User: What is the target, and what are the starting sequences being used against it? These are the two chains I have.

Target, a DUF86 domain-containing protein from Oceanospirillales, or possibly one domain of it: MTSTTILEATEKLDQFIHVLDDLYWESSQMEHKDILHNLARNLTDELIELHKVSIQDGHFKYEPISEQLRTISPQLAWLGDNLSMVARRTRTFSDAQPMVREIQMLIN

Starting design, a 68-residue minibinder: SEEEERQSMRSYYKKRIKKLLEKLKKVKDESKRAKIIEYLTILNDAYKEGKILDKDELREEFKDVIFN

This is the structural model for those sequences.
Amino acid sequence: MTSTTILEATEKLDQFIHVLDDLYWESSQMEHKDILHNLARNLTDELIELHKVSIQDGHFKYEPISEQLRTISPQLAWLGDNLSMVARRTRTFSDAQPMVREIQMLIN
Amino acid sequence: SEEEERQSMRSYYKKRIKKLLEKLKKVKDESKRAKIIEYLTILNDAYKEGKILDKDELREEFKDVIFN
């Protein structure tokens, strides 16, 4: 497994949460929006926890902090499998596709 | 409807949280960062629990980190 720093994890989570917002607005079904919201909410909670870490400690190895992160793995997997149905724009699909896998690896 | 209110609250909290996270990227002062994080925590926790916040009261309490 590749060691990811707290700073790197913070940047990856931030980027993915922006992509989740794009996906939320592009999705047409409330069930999809609920999944996207739950993913964004739990990942935002983790991002806030990472920001509580001192700036000077950003080079330390990232380990997931929130217990709730394990609960979103099925929804994240669902998103990866169904991304073409959720992303209405080619650009959003292209941005999101590699990030889903990256975040799965990050929080595993 | 409750569903429409829930979606409206989601939109409001997401917008506010996004703005504060962008600001947090630029702020290096630990005291100011702590205040921004306090505001973020209140917003995210309230939405997780479905609480209705007094938006004007919170904006006034945290105005120094919003506008600076």

Reply: The site on this protein is helical. It combines acidic residues (Asp14, Asp21, Asp34, Asp45) and basic Arg41 with aromatic Tyr24 and Trp25, several histidines, and hydrophobic Leu47 and Ile48. The binder meets it with two helices, the first rich in lysine and arginine. All structures and outcomes here are a structural model's predictions, plausible but untested by experiment.

User: With the starting design as the baseline, what does the binder variant Gln7Ser/Arg33Glu do?

Reply: It is far inferior by the score, and no reliable pose emerges. In the baseline, Gln7 on helix 1 rests against target Met30, while Arg33 on helix 2 hydrogen-bonds to target His51 and lies against Ile55. Shortening one and reversing the other's charge could disturb both ends of the interface.

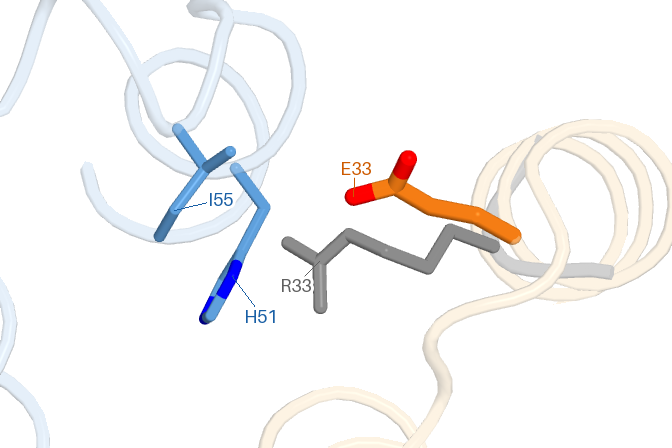
Binder Arg33Glu near target His51 and Ile55, with the old side chain gray, the new one orange and target residues blue. Throughout, dashed lines are the polar contacts of just the one model drawn; a bond that most other predictions lack is treated as absent in the text.

User: How about Arg10Trp/Lys28Tyr?

Reply: The score is essentially unchanged, so the baseline stays. Trp10 keeps the arginine's contact with target His37 but cannot form its salt bridge to Asp34. In the binder's loop, Tyr28 settles against target Ile55, which the lysine only grazes. Added packing may offset the lost charge pair.

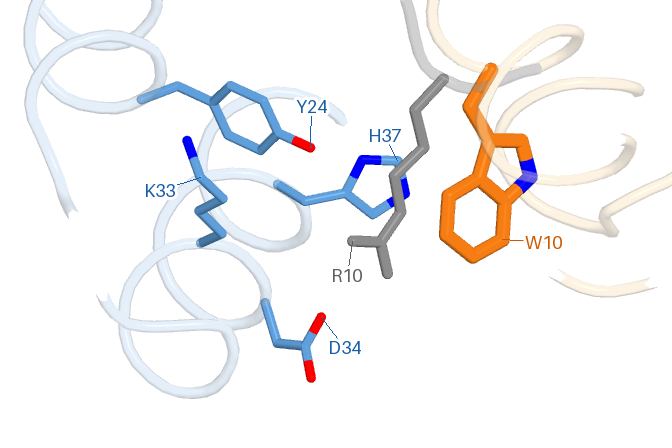
Binder Arg10Trp with target Tyr24, Lys33, Asp34 and His37.

User: And Arg10Gln/Arg33Ile/Ile37Leu?

Reply: This variant is inferior by the score. Gln10 has no lasting contact, and Ile33 loses the hydrogen bond to target His51 and just brushes Ile55. Leu37 covers target His51 and Lys52 as isoleucine does. Binder Arg6 also loses its salt bridge to target Asp34, so lost polar contacts are a plausible cause.

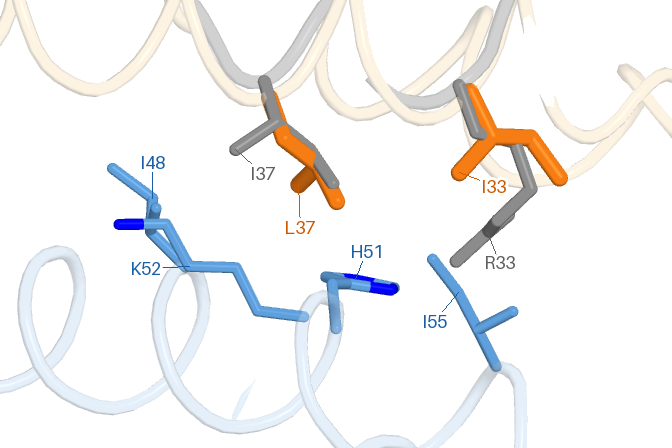
Binder Ile37Leu and Arg33Ile with target Ile48, His51, Lys52 and Ile55.

User: What happens with Arg10Asn/Ser11Asn, both on helix 1?

Reply: By the score it is level with the baseline, which remains. Neither asparagine engages the target steadily, giving up Arg10's contacts with target Asp34 and His37 and Ser11's with Trp25. Binder Lys48 gains a hydrogen bond to the backbone of target Arg41, but the contacts don't really explain why the losses cost so little.

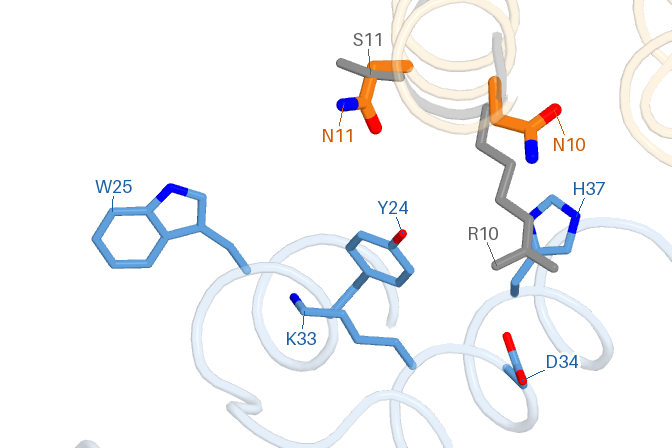
Binder Arg10Asn and Ser11Asn with target Tyr24, Trp25, Lys33, Asp34 and His37.

User: What about Leu40Phe/Tyr47Leu on helix 2?

Reply: The result is far inferior by the score, with no dependable placement of the binder. Baseline Leu40 sits against target Ile48, and Tyr47 against target His37. Leucine lacks tyrosine's ring and hydroxyl, which may matter beside a histidine, but this pair cannot separate the two mutations.

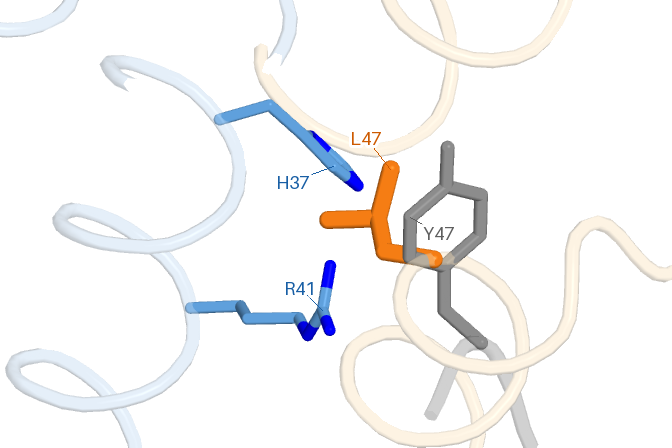
Binder Tyr47Leu with target His37 and Arg41.

User: How does Arg6Asp/Leu40Met fare?

Reply: It comes out inferior by the score. Met40 still reaches target Ile48, but Asp6 loses the salt bridge to target Asp34, as does binder Arg10. An acid in place of a base near that aspartate may push the start of helix 1 away.

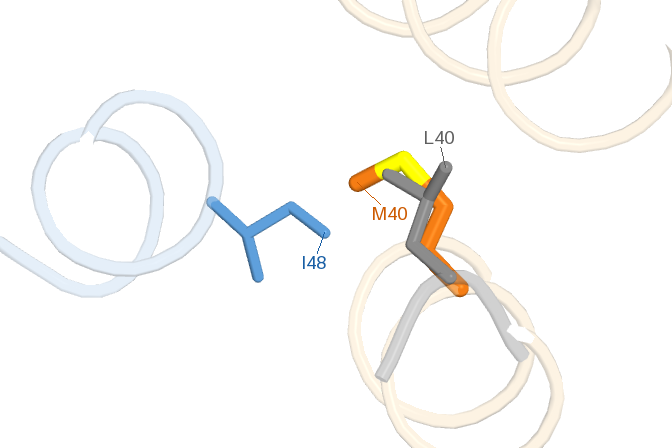
Binder Leu40Met with target Ile48.

User: And Glu3Gln/Arg33Pro?

Reply: By the score this is far inferior, and the pose is uncertain. Baseline Glu3 touches target Met30, and glutamine is similar in size. Proline is the likelier culprit, since it cannot reproduce Arg33's hydrogen bond to target His51 and may distort helix 2.

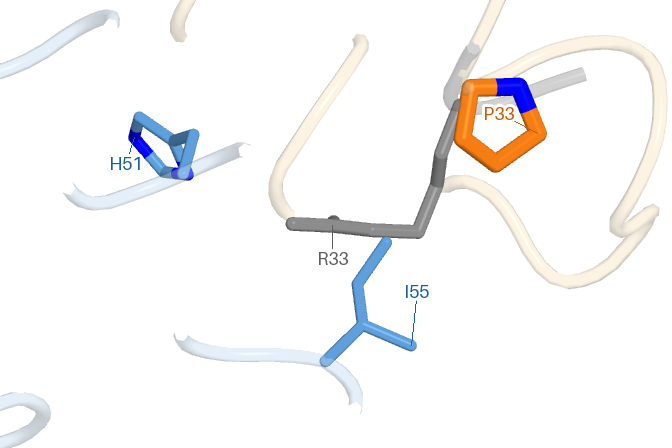
Binder Arg33Pro with target His51 and Ile55.

User: What does Arg10Lys/Leu21Trp give?

Reply: A variant far inferior by the score, for which no trustworthy complex is predicted. Lysine retains the charge that Arg10 presents to target Asp34. Leu21, on helix 1, nestles against target Leu47, where tryptophan's broad, rigid rings may not fit, though that mutation isn't tested alone.

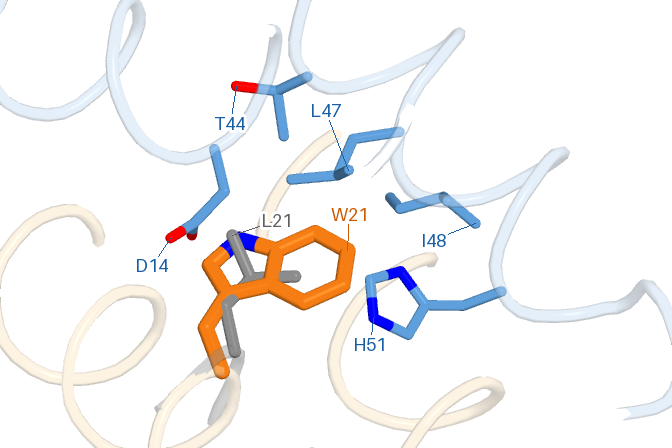
Binder Leu21Trp with target Asp14, Thr44, Leu47, Ile48 and His51.

User: How about Lys18Phe/Glu30Val?

Reply: This one is superior by the score and becomes the baseline. On helix 1, Lys18 touches target His18 and forms a salt bridge with Asp21, whereas Phe18 spreads across target Ile17, His18 and Asp21. Val30 drops the glutamate's faint contact with target Ser54 and Ile55. Broader nonpolar coverage may outweigh the lost salt bridge, although removing the glutamate could also contribute.

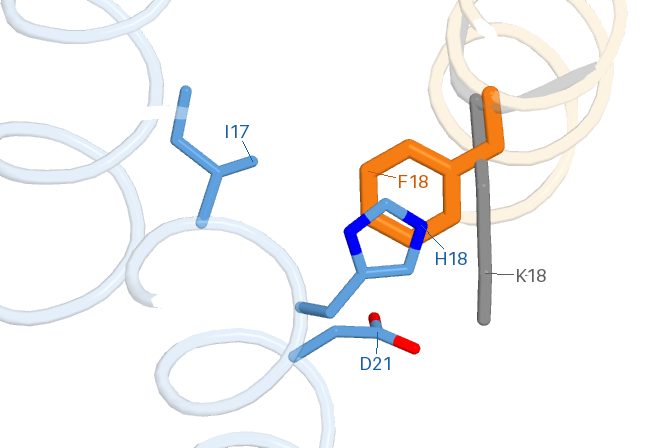
Binder Lys18Phe with target Ile17, His18 and Asp21.

User: From that baseline, what does Gln7Glu/Arg33Thr/Leu40Val do?

Reply: It is inferior by the score. Glu7 keeps the contacts with target Met30 and Lys33, and the smaller Val40 still meets target Ile48. Thr33 rests on target Ile55 but loses the arginine's hydrogen bond to the His51 backbone. Each Arg33 replacement so far accompanies a decline, suggesting that its long reach matters.

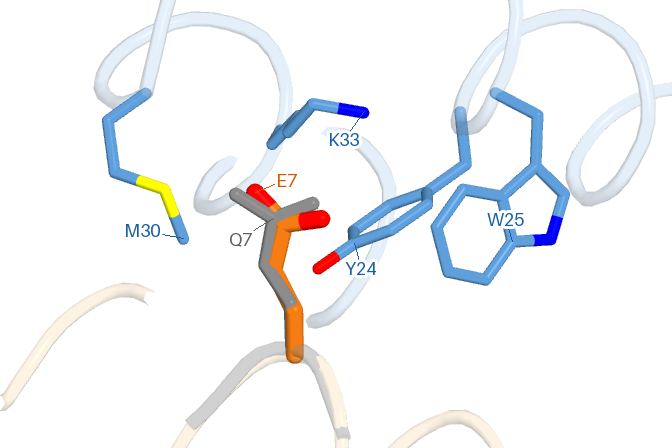
Binder Gln7Glu with target Tyr24, Trp25, Met30 and Lys33.

User: And Arg10Met/Leu40Ile?

Reply: The score places it as inferior. In this baseline Arg10 hydrogen-bonds to target Tyr24 and His37 and pairs with Asp34, while methionine holds none of these. Binder Glu3, Arg6 and Gln7 lose contacts too. Ile40 stays on target Ile48, though its branched shape might contribute, since the earlier Arg10Asn variant tolerates losing the arginine.

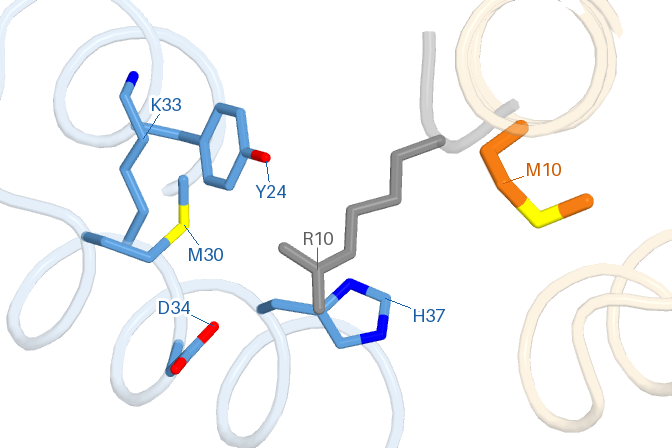
Binder Arg10Met with target Tyr24, Met30, Lys33, Asp34 and His37.

User: What about Phe18Tyr/Glu22Leu/Asn44His?

Reply: That combination is inferior by the score. Tyr18 gains a hydrogen bond to the backbone of target Ile17 but leaves His18. Leu22 makes no stable contact, removing the glutamate's charge from near target Asp14. His44 keeps the asparagine's hydrogen bonds to target Arg41 and Asp45 and packs more widely. These mostly look like gains, so the contacts don't account for the decline.

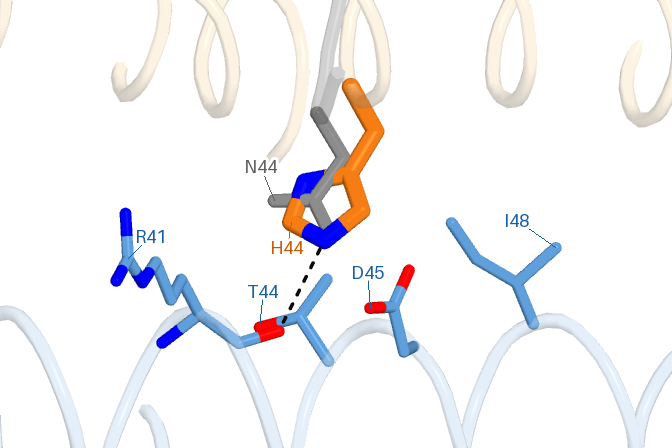
Binder Asn44His with target Arg41, Thr44, Asp45 and Ile48.

User: How does Glu3Asp/Leu21Arg compare?

Reply: It roughly ties by the score and is not kept. Asp3 still touches target Met30. Arg21 preserves the contact with target Leu47, adds Ile17, and forms a salt bridge and backbone hydrogen bond with Asp14. However, binder Phe18 loses target Ile17 and Asp21, so the flexible arginine may simply gain at its neighbor's expense.

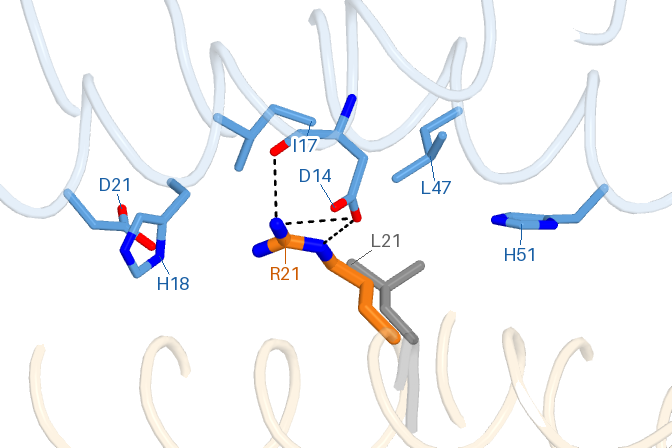
Binder Leu21Arg with target Asp14, Ile17, His18, Asp21, Leu47 and His51.

User: And Lys25Arg/Lys48Arg?

Reply: There is no real difference by the score, and the baseline stands. Arg25 on helix 1 keeps the salt bridge to target Asp14. Arg48 on helix 2 adds one to target Asp45 but, like the lysine, lies near positively charged target Arg41. Either basic residue seems to serve.

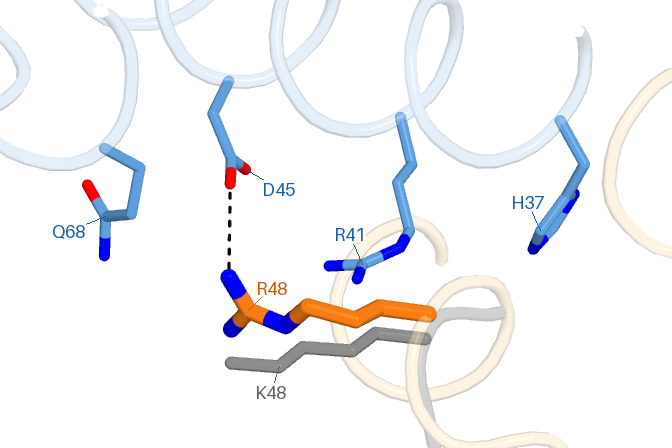
Binder Lys48Arg with target His37, Arg41, Asp45 and Gln68.

User: What does Phe18Asn/Ile37Leu do?

Reply: It scores about the same, leaving the baseline in place. Leu37 again matches isoleucine against target His51 and Lys52. Asn18 gives up the ring's contacts with target Ile17, His18 and Asp21 without an evident penalty, which casts doubt on packing as the reason for the Lys18Phe/Glu30Val gain.

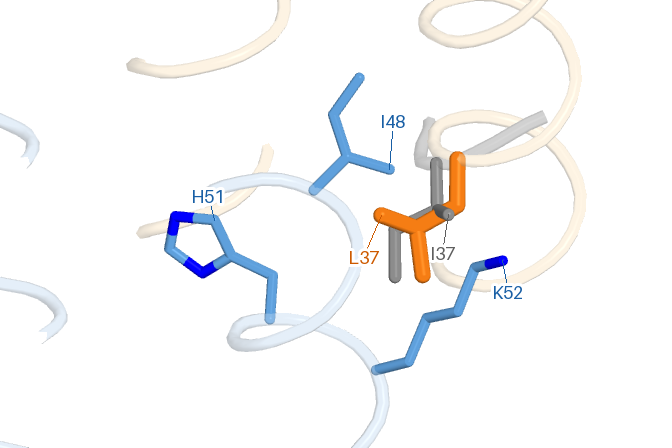
Binder Ile37Leu with target Ile48, His51 and Lys52.

User: How about Phe18Leu/Leu40Phe?

Reply: By the score it is superior, and it becomes the baseline. Leu18 leaves target Ile17 but retains His18 and Asp21, while Phe40 extends the contact with target Ile48 to Thr44. Binder Lys14 gains packing against target Tyr24 and Trp25, although binder Arg10 and Asn44 each lose a hydrogen bond. The ring may fill this part of the interface better than leucine. Its success here also points toward Tyr47Leu as the earlier problem, albeit in a different background.

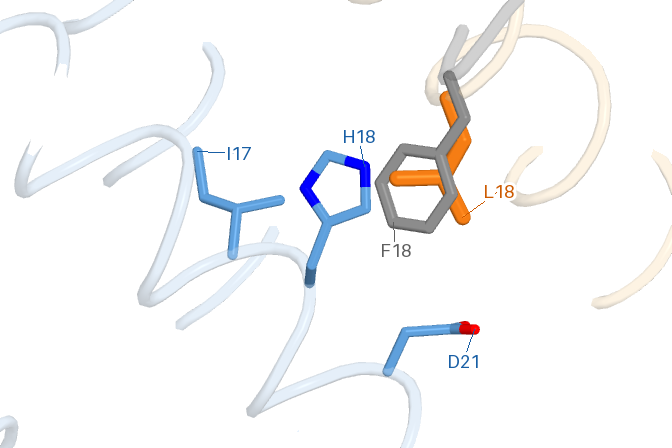
Binder Phe18Leu with target Ile17, His18 and Asp21.

User: From there, what does Arg10Gly/Leu24Ile give?

Reply: It proves far inferior by the score, without a credible pose. Baseline Arg10 contacts target Tyr24, Asp34 and His37, and Leu24 lies against target His51. Glycine removes the side chain and tends to destabilize helices, while isoleucine branches closer to the backbone. Either could unsettle helix 1.

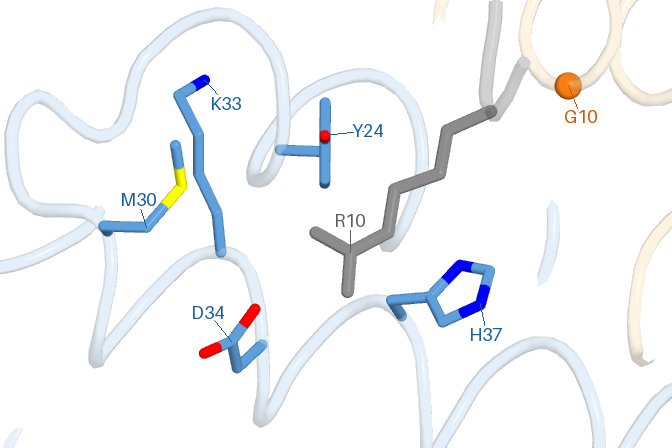
Binder Arg10Gly with target Tyr24, Met30, Lys33, Asp34 and His37.

User: And Lys14Arg/Leu24Phe/Phe40Tyr?

Reply: This variant is superior by the score and becomes the baseline. Arg14 keeps the lysine's salt bridge to target Asp21 and its packing on Tyr24 and Trp25, and adds a hydrogen bond to His37. Phe24 covers target Ile48 as well as His51. Tyr40 stays against target Thr44 and Ile48 while hydrogen-bonding to Asp45 and the Arg41 backbone. Each mutation extends an existing contact, so any of them may contribute.

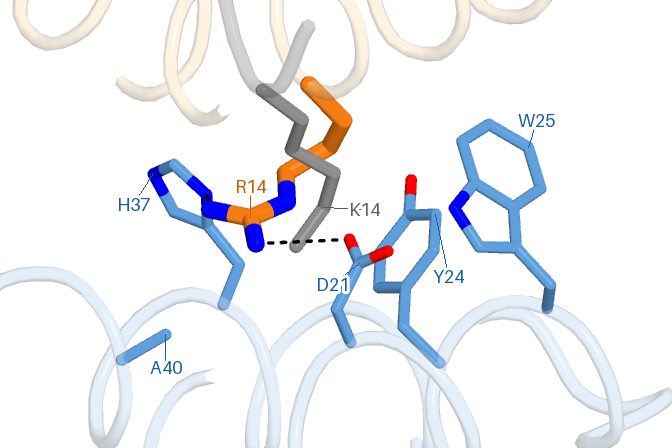
Binder Lys14Arg with target Asp21, Tyr24, Trp25, His37 and Ala40.

User: Which design is best overall?

Reply: That one. It carries Lys14Arg/Lys18Leu/Leu24Phe/Glu30Val/Leu40Tyr relative to the start, is far superior to it by the score, and has a confidently predicted interface.

Its sequence is: SEEEERQSMRSYYRKRILKLLEKFKKVKDVSKRAKIIEYYTILNDAYKEGKILDKDELREEFKDVIFN

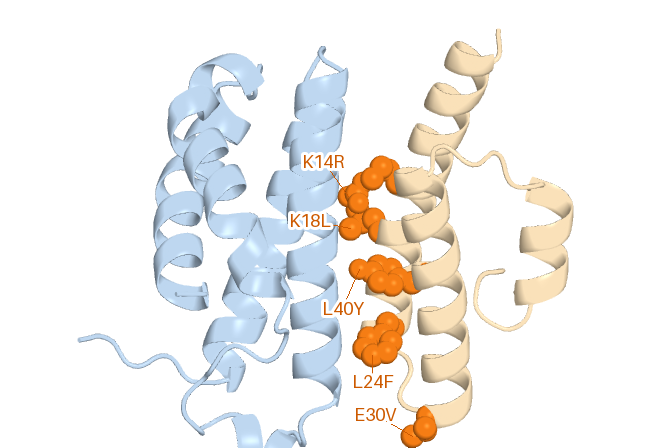
The whole final complex, with the target pale blue, the binder pale orange and side chains that differ from the start as orange spheres.

User: What does this target want from a binder?

Reply: The predictions favor aromatic packing with polar contacts alongside it, though every mutation is judged in combination with others. Around target Ile48 and His51, they favor phenylalanine at binder position 24, isoleucine or leucine at 37, and a ring at 40, where tyrosine also reaches target Asp45. Binder Arg33 and Tyr47 are worth retaining, the former for the backbone of target His51 and the latter for Tyr24, Asp34 and His37.

Along helix 1, the favored residues are arginine at 14, linking target Asp21 to the nearby aromatic side chains, and lysine or arginine at 25 for target Asp14. Leucine suits 18 and 21, though asparagine at 18 and arginine at 21 appear tolerated. Position 10 gives mixed results and is not among the final design's main contacts.

The predictions disfavor variants that replace Arg33 or Tyr47, put an acid at 6 or tryptophan at 21, use valine, isoleucine or methionine at 40, or introduce glycine or proline into the contacting helices. Extra contacts alone do not reliably make a superior design.